Designing a minibinder against an HNH endonuclease motif protein

A phenylalanine on a short helix is the most distinctive residue of this site, offering a greasy ring beside a largely polar loop. It belongs to the target, an HNH endonuclease signature motif containing protein from Enterobacteriaceae. The binder was a 67-residue miniprotein. All structures and binding effects described here were evaluated by computer, and none was measured.

Target sequence: MQARIGQGNFRAECLRLYPAGPVTGITFQPLLRASHIKPWSACQTAKERLDPHNGLMLAAHIDTLFDSGWISFANEGDILISNHLDFVTCDKLNLPERIIALPKSSYNYLQWHREYIFKG

Starting binder sequence: MIYAKFTEEEFKAQLENFEKLVEDPAEVLRFRKWAKKRVPEGEKWFDRNFERALKELRKKFPGVDFE

In silico complex, binder last:
Amino acid sequence: MQARIGQGNFRAECLRLYPAGPVTGITFQPLLRASHIKPWSACQTAKERLDPHNGLMLAAHIDTLFDSGWISFANEGDILISNHLDFVTCDKLNLPERIIALPKSSYNYLQWHREYIFKG
Amino acid sequence: MIYAKFTEEEFKAQLENFEKLVEDPAEVLRFRKWAKKRVPEGEKWFDRNFERALKELRKKFPGVDFE
Repeated sequence: MQARIGQGNFRAECLRLYPAGPVTGITFQPLLRASHIKPWSACQTAKERLDPHNGLMLAAHIDTLFDSGWISFANEGDILISNHLDFVTCDKLNLPERIIALPKSSYNYLQWHREYIFKG
Repeated sequence: MIYAKFTEEEFKAQLENFEKLVEDPAEVLRFRKWAKKRVPEGEKWFDRNFERALKELRKKFPGVDFE
């Protein structure tokens, strides 16, 4: 099975979409991870797994929050924050209210994340 | 930022966690403002529960005016 082949290509394509991390504004690429929106394991096709629109370039701590469902994103870029993330942590994270509007090709993946990963 | 609205149970959990974690009394007013945005319109349990929490917060930060 070649399910993980192309991860390097995935990162390169995600970097073309996001030369700066959309949440933090970090341009120093070694600090950014190419994070799947719909998790690699949940994807049903190689097309979904390799699609750069199923990715975001996230700093490590943002990636942890996103992958665990403490945050998600609306299609227009508003950050959704779980009701279960405590105020003190949230305040210290200094998250922006909104990131750039996300591409329409990402919308189905974002909807999946909001429904199945985001803690609400 | 878009916030889902709290249920009363979720707000009580947020208050309990805030009371345990807060170390700077300036955070109390920021918490109140932040939390109030997430209360459904017309609900009265926000003031009731926050007033209860204020009694405990005043013990933790004596002499501080939380307005």

That phenylalanine, Phe87, began in contact with the binder's Phe18, Phe31 and Trp34, while the binder's N-terminal loop lay along the target strand containing Leu80. Every mutation below is in the binder, and every residue numbered above 67 is the target's. Each trial was compared with the parent sequence, the best design up to that point.

The first trial was F6W/L21Q. Phe6, in the N-terminal loop, rested against the target's Asn83, and Leu21, in the first helix, against Asp86 and Val88. The pair came out behind in the prediction and was dropped. No reliable pose emerged, so extra bulk at position 6 and lost hydrophobic contact at 21 were only possible explanations.

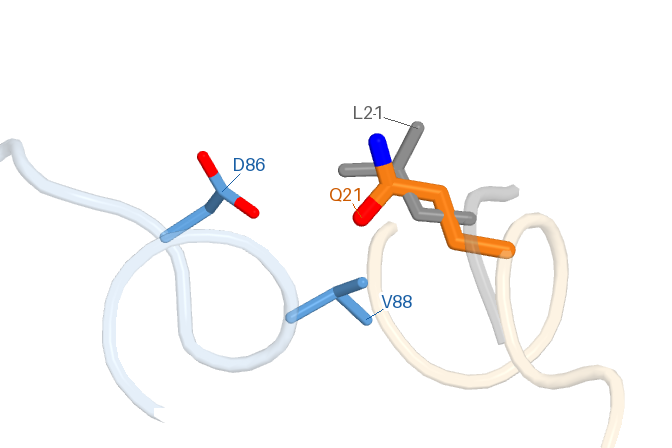
L21Q beside the target's Asp86 and Val88, with the old side chain in gray, the new one in orange and target residues in blue. Each close-up shows one of several predicted models, with close polar atoms joined by dashes; the text follows the consensus of the predictions, so the two can differ.

E10Q/R30H changed Glu10 in the first helix, which hydrogen-bonded to Asn83 and touched His84, and Arg30 in the second, which formed a salt bridge with Asp91. It was predicted to destabilize the complex severely and was discarded, again without a trustworthy pose. Histidine, short and mostly uncharged, may have been a poor partner for Asp91, though neither mutation was tested alone.

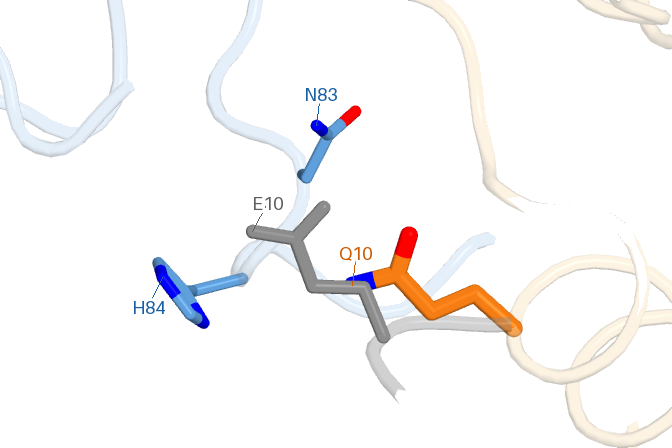
E10Q with the target's Asn83 and His84.

Next came A4P/E27L. Ala4 only grazed Asn83, and Glu27, in the second helix, sat near the similarly charged Asp91. The predicted effect was positive, and this became the parent sequence. Pro4 nestled against Asn83, Phe118 and Gly120, Leu27 reached Phe87, and the backbone of the binder's Lys5 gained a hydrogen bond to Asn83. A stiffer loop and relief of charge repulsion could both have contributed.

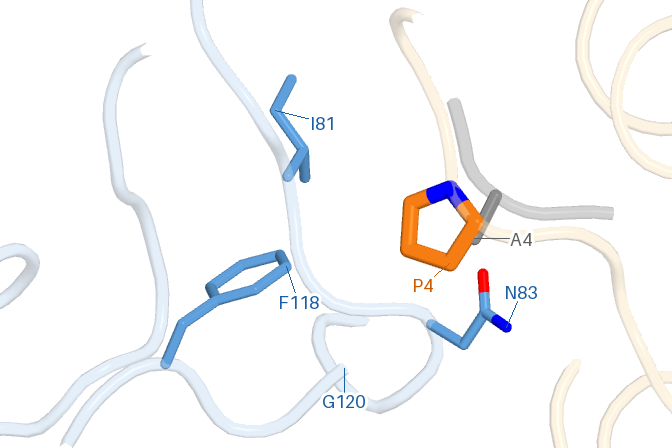
A4P among the target's Ile81, Asn83, Phe118 and Gly120.

E10M replaced the glutamate that hydrogen-bonded to Asn83 and lay against His84. This mutation was expected to reduce affinity and was not kept. Methionine only brushed those residues, and the binder's Ile2 lost contact with Asp78. In this parent sequence, the polar contact was apparently given up for little in return.

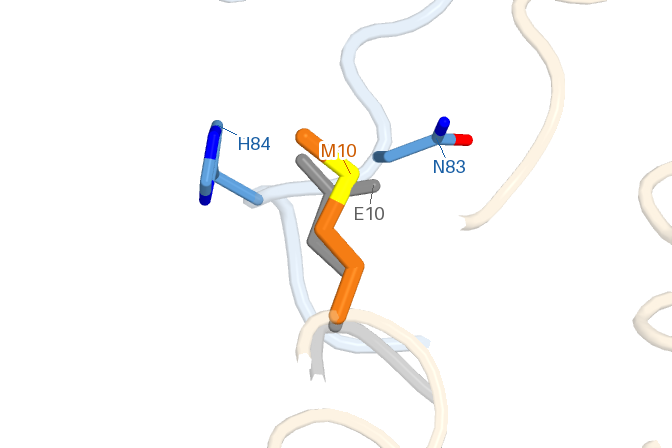
E10M near the target's Asn83 and His84.

L21K put a lysine where leucine had touched Asp86 and Val88. It was predicted to be harmless but no improvement, so leucine stayed. Lys21 formed a salt bridge with Asp86 while still leaning on Val88. Its long carbon chain probably stood in for leucine, and exposed salt bridges often add little because water competes for both charges.

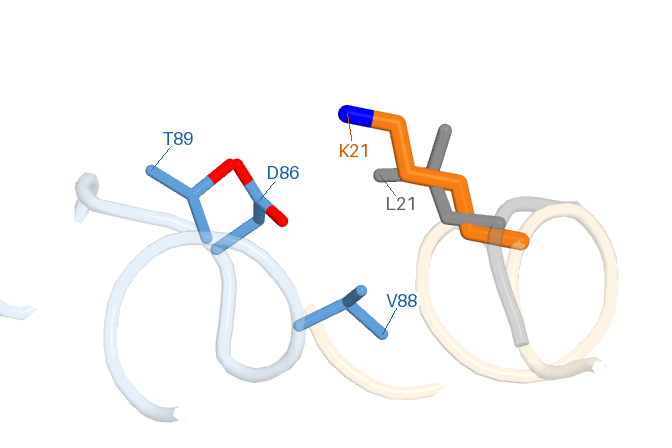
L21K with the target's Asp86, Val88 and Thr89.

F6M exchanged the ring resting on Asn83 for a flexible, unbranched chain. The variant came out ahead in the prediction and was carried forward. Met6 touched the same residue, so the contacts did not explain the gain, although methionine may fit more easily against a polar loop.

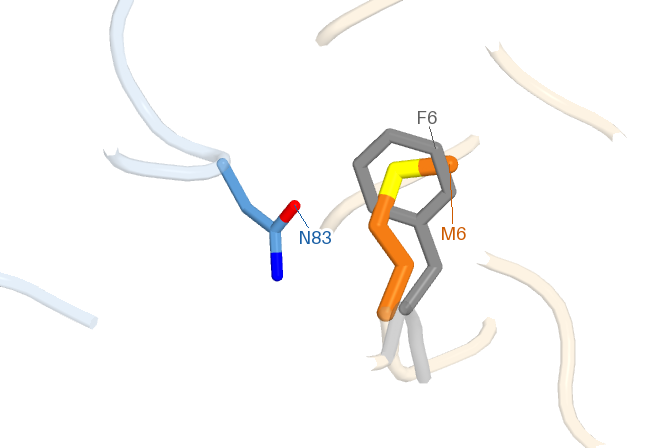
F6M against the target's Asn83.

In P4Y/L27Y, tyrosines replaced Pro4, which contacted Asn83, Phe118 and Gly120, and Leu27, which in this parent sequence only skimmed Phe87 and Asp91. The predicted effect was negative, and both were set aside. Tyr27 lay against Phe87 and Val88. Tyr4 touched Leu80 and Phe118 but lacked proline's backbone hydrogen bond to Asn83, a loss that may have outweighed the new packing.

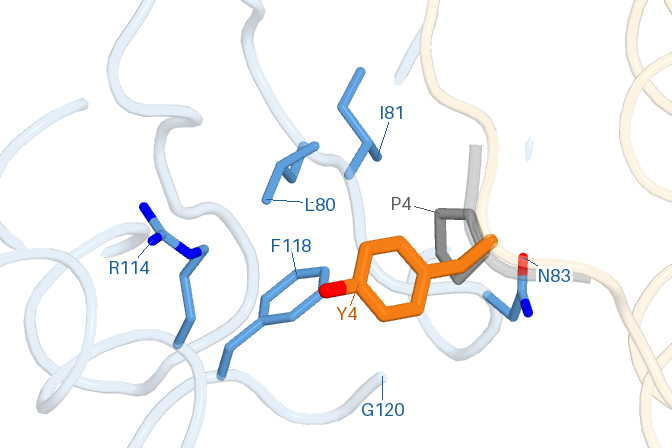
P4Y with target residues including Leu80, Asn83, Phe118 and Gly120.

E10M/R30K altered Glu10, now hydrogen-bonded to Asn83 and His84, and Arg30, the partner of Asp91. Together they were predicted to stabilize the complex, and both entered the parent sequence. Met10 settled on His84, while Lys30 kept the salt bridge and added contact with Phe87. Since E10M alone had fared worse earlier, either the lysine compensated or methionine suited the site better once Met6 was present.

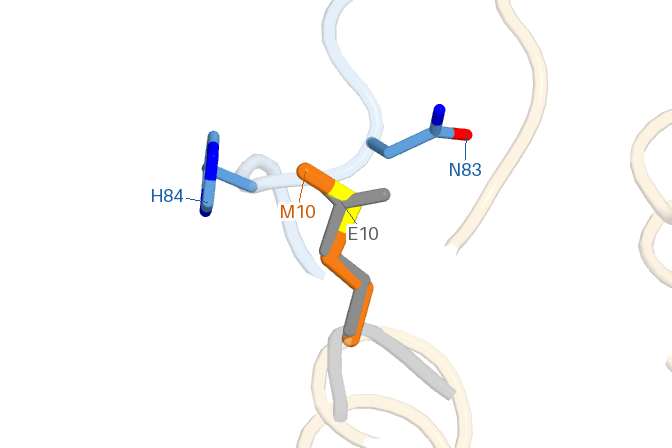
E10M alongside the target's Asn83 and His84.

I2D/F31R placed charges at Ile2, which lay on Leu80, and at Phe31 in the second helix, which lay on Phe87. This was predicted to be very harmful and was rejected. With no dependable pose, the cause was uncertain, but both mutations put a charge where a hydrophobic contact had been, and Asp2 might also have repelled the target's Asp78.

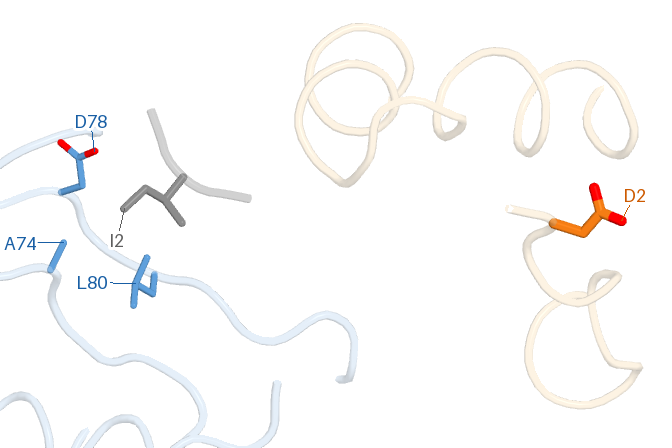
I2D, overlaid on the earlier design's pose, near the target's Ala74, Asp78 and Leu80.

M6I/V22T involved Met6, on Asn83, and Val22, a loop residue that just reached Val88. The variant came out far behind in the prediction and went no further. Ile6 still touched Asn83, but Thr22 made no lasting contact. The binder's Asn17 and Leu21 lost Asp86, and its Phe18 lost Val88, suggesting that one or both mutations had shifted the first helix.

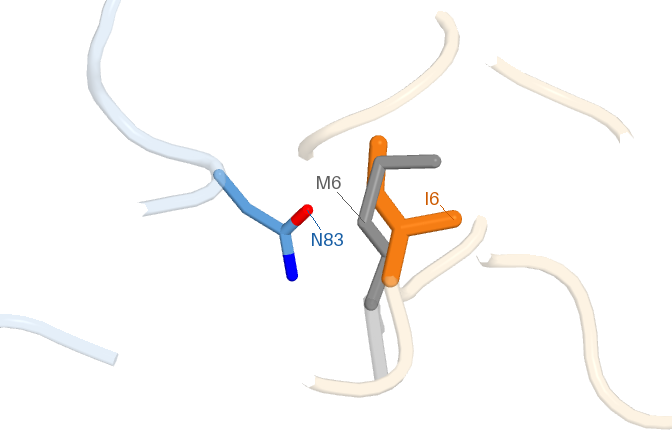
M6I next to the target's Asn83.

P4N/K30R changed Pro4, with its backbone bond to Asn83 and contact with Phe118, and Lys30, which met both Phe87 and Asp91. Affinity was expected to fall, so the parent sequence stood. Arg30 kept only the salt bridge, and Asn4 hardly touched the target. The binder's Met1, Ile2 and Lys5 also lost contacts, as might happen if the loop loosened without proline.

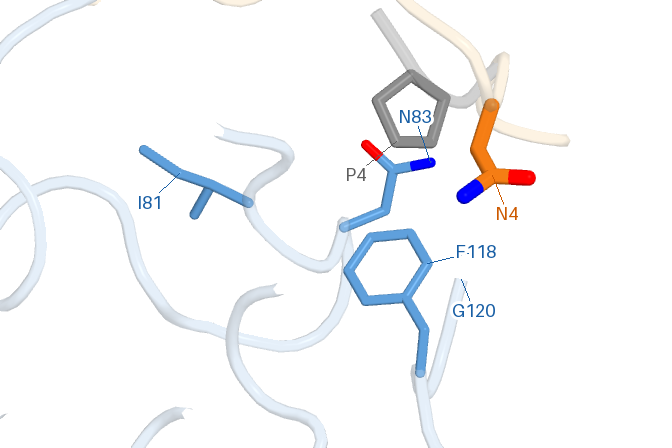
P4N with the target's Ile81, Asn83, Phe118 and Gly120.

W34Y/E41P changed Trp34, in the second helix against Phe87, and Glu41, a loop residue with no consistent target contact. The pair was expected to enhance affinity and was adopted. Tyr34 held on to Phe87 and also reached Cys90, while Pro41 stayed clear of the target. The smaller ring may have fitted better, or proline may have steadied the binder's own fold.

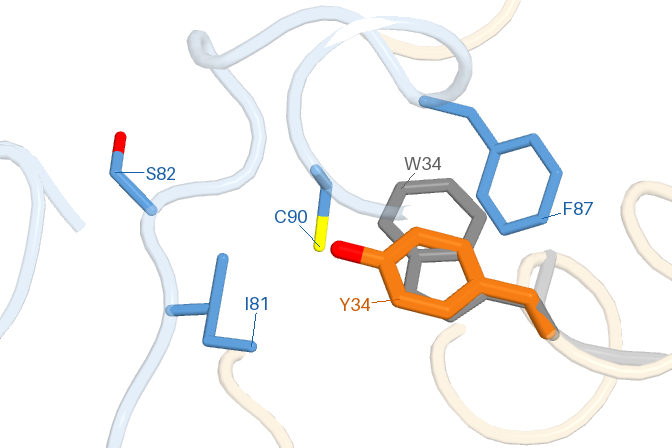
W34Y amid the target's Ile81, Ser82, Phe87 and Cys90.

Q14Y/Y34I replaced Gln14, which hydrogen-bonded from the first helix to the backbone of Asn83, Leu85 and Phe87, and Tyr34, which touched Phe87 and Cys90. The predicted effect was about neutral, and neither was retained. Tyr14 made only glancing contact, Ile34 kept just Phe87, and the binder's Pro4, Met10 and Lys30 lost contacts. Its Met1, however, gained a backbone bond to Asp78 and packing against Ile81 and Leu95, which perhaps balanced the losses.

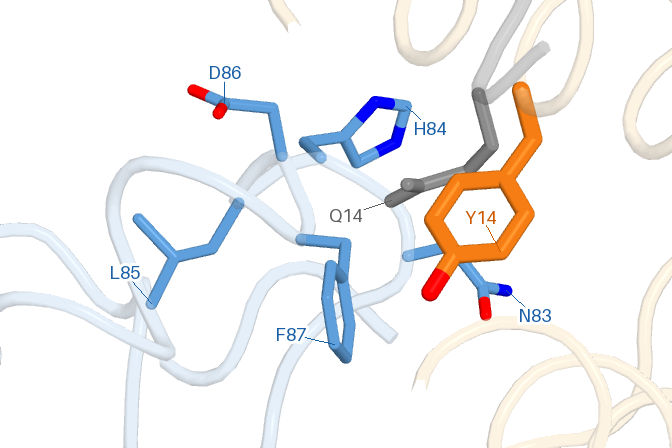
Q14Y beside the target's stretch from Asn83 to Phe87.

V22R/R38K changed Val22, at the edge of Val88, and Arg38, which hydrogen-bonded from the second helix to Asn83 and the backbone of Ile81. It was predicted to destabilize the complex greatly and was dropped. Lys38 preserved those bonds, and Arg22 found no stable partner. Despite gains elsewhere, including a salt bridge from the binder's Lys37 to Glu97, its Ile2, Phe18 and Leu21 came away from Leu80, Phe87 and Asp86, respectively. Both variants lacking Val22 disturbed the first helix's contacts, hinting that valine helped position it.

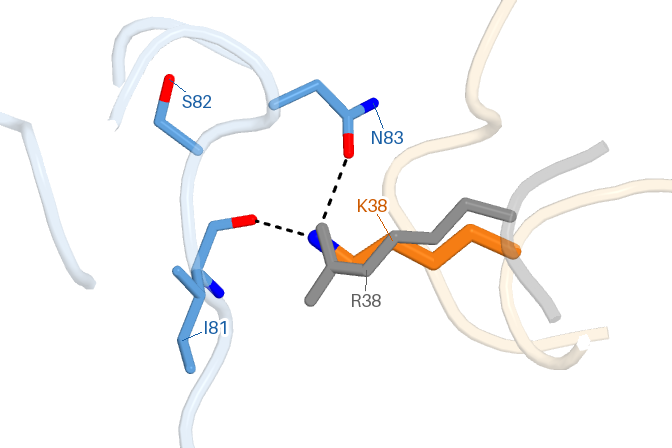
R38K with the target's Ile81, Ser82 and Asn83.

L21I swapped the leucine spanning Asp86 and Val88 for its isomer. The prediction put it behind, and leucine remained. Ile21 touched only Val88. Isoleucine branches closer to the backbone, which probably cost it the reach to Asp86 that leucine and lysine shared.

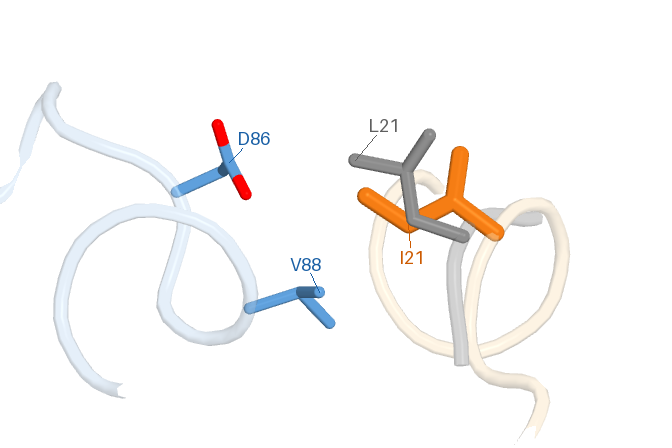
L21I near the target's Asp86 and Val88.

I2F/L27F introduced rings at Ile2, which lay on Leu80 and made a backbone hydrogen bond to Asp78, and at Leu27, which touched Phe87. The predicted effect was strongly negative, and the pair was discarded. Phe2 kept Leu80 but lost the hydrogen bond, and Phe27 scarcely met Phe87 or Asp91. One or both rings may have been too bulky to seat well.

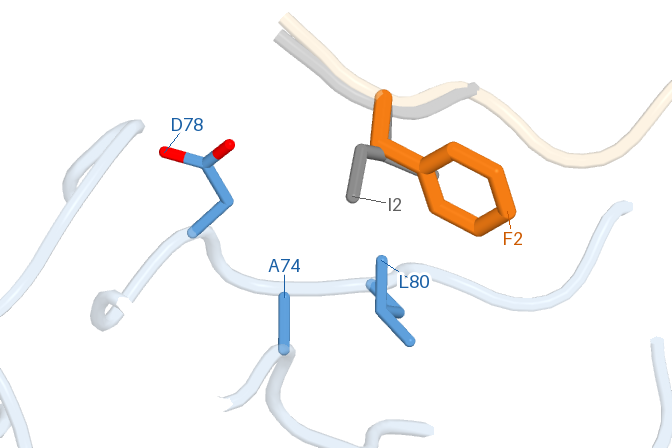
I2F with the target's Ala74, Asp78 and Leu80.

The best design overall came from the W34Y/E41P trial and carried A4P/F6M/E10M/E27L/R30K/W34Y/E41P. It came out far ahead of the starting binder in the prediction, with a confidently modelled interface.

Final binder sequence: MIYPKMTEEMFKAQLENFEKLVEDPALVLKFRKYAKKRVPPGEKWFDRNFERALKELRKKFPGVDFE

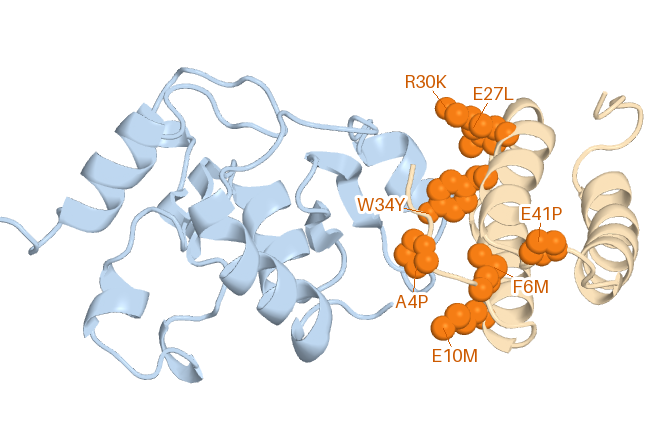
The whole final complex, with the target in pale blue, the binder in pale orange and side chains that differ from the start as orange spheres.

The predictions favored a hydrophobic collar around the target's Phe87, made of the binder's Phe18, Leu27, Phe31 and Tyr34, with Lys30 touching the ring while pairing with Asp91. Leucine at 21 spanned Asp86 and Val88, with lysine about as good, and valine at 22 seemed worth keeping. Around Asn83 and His84, the favored design combined proline at 4 and flexible methionines at 6 and 10 with hydrogen bonds from Gln14 and Arg38, although Gln14 was replaceable in one combination. Isoleucine at 2 covered Leu80.

The predictions disfavored isoleucine at 21 and, less certainly because these mutations came in pairs, charges at 2 and 31, an acid or an aromatic ring at 27, histidine at 30, a ring at 2, and the replacement of Pro4 or Val22.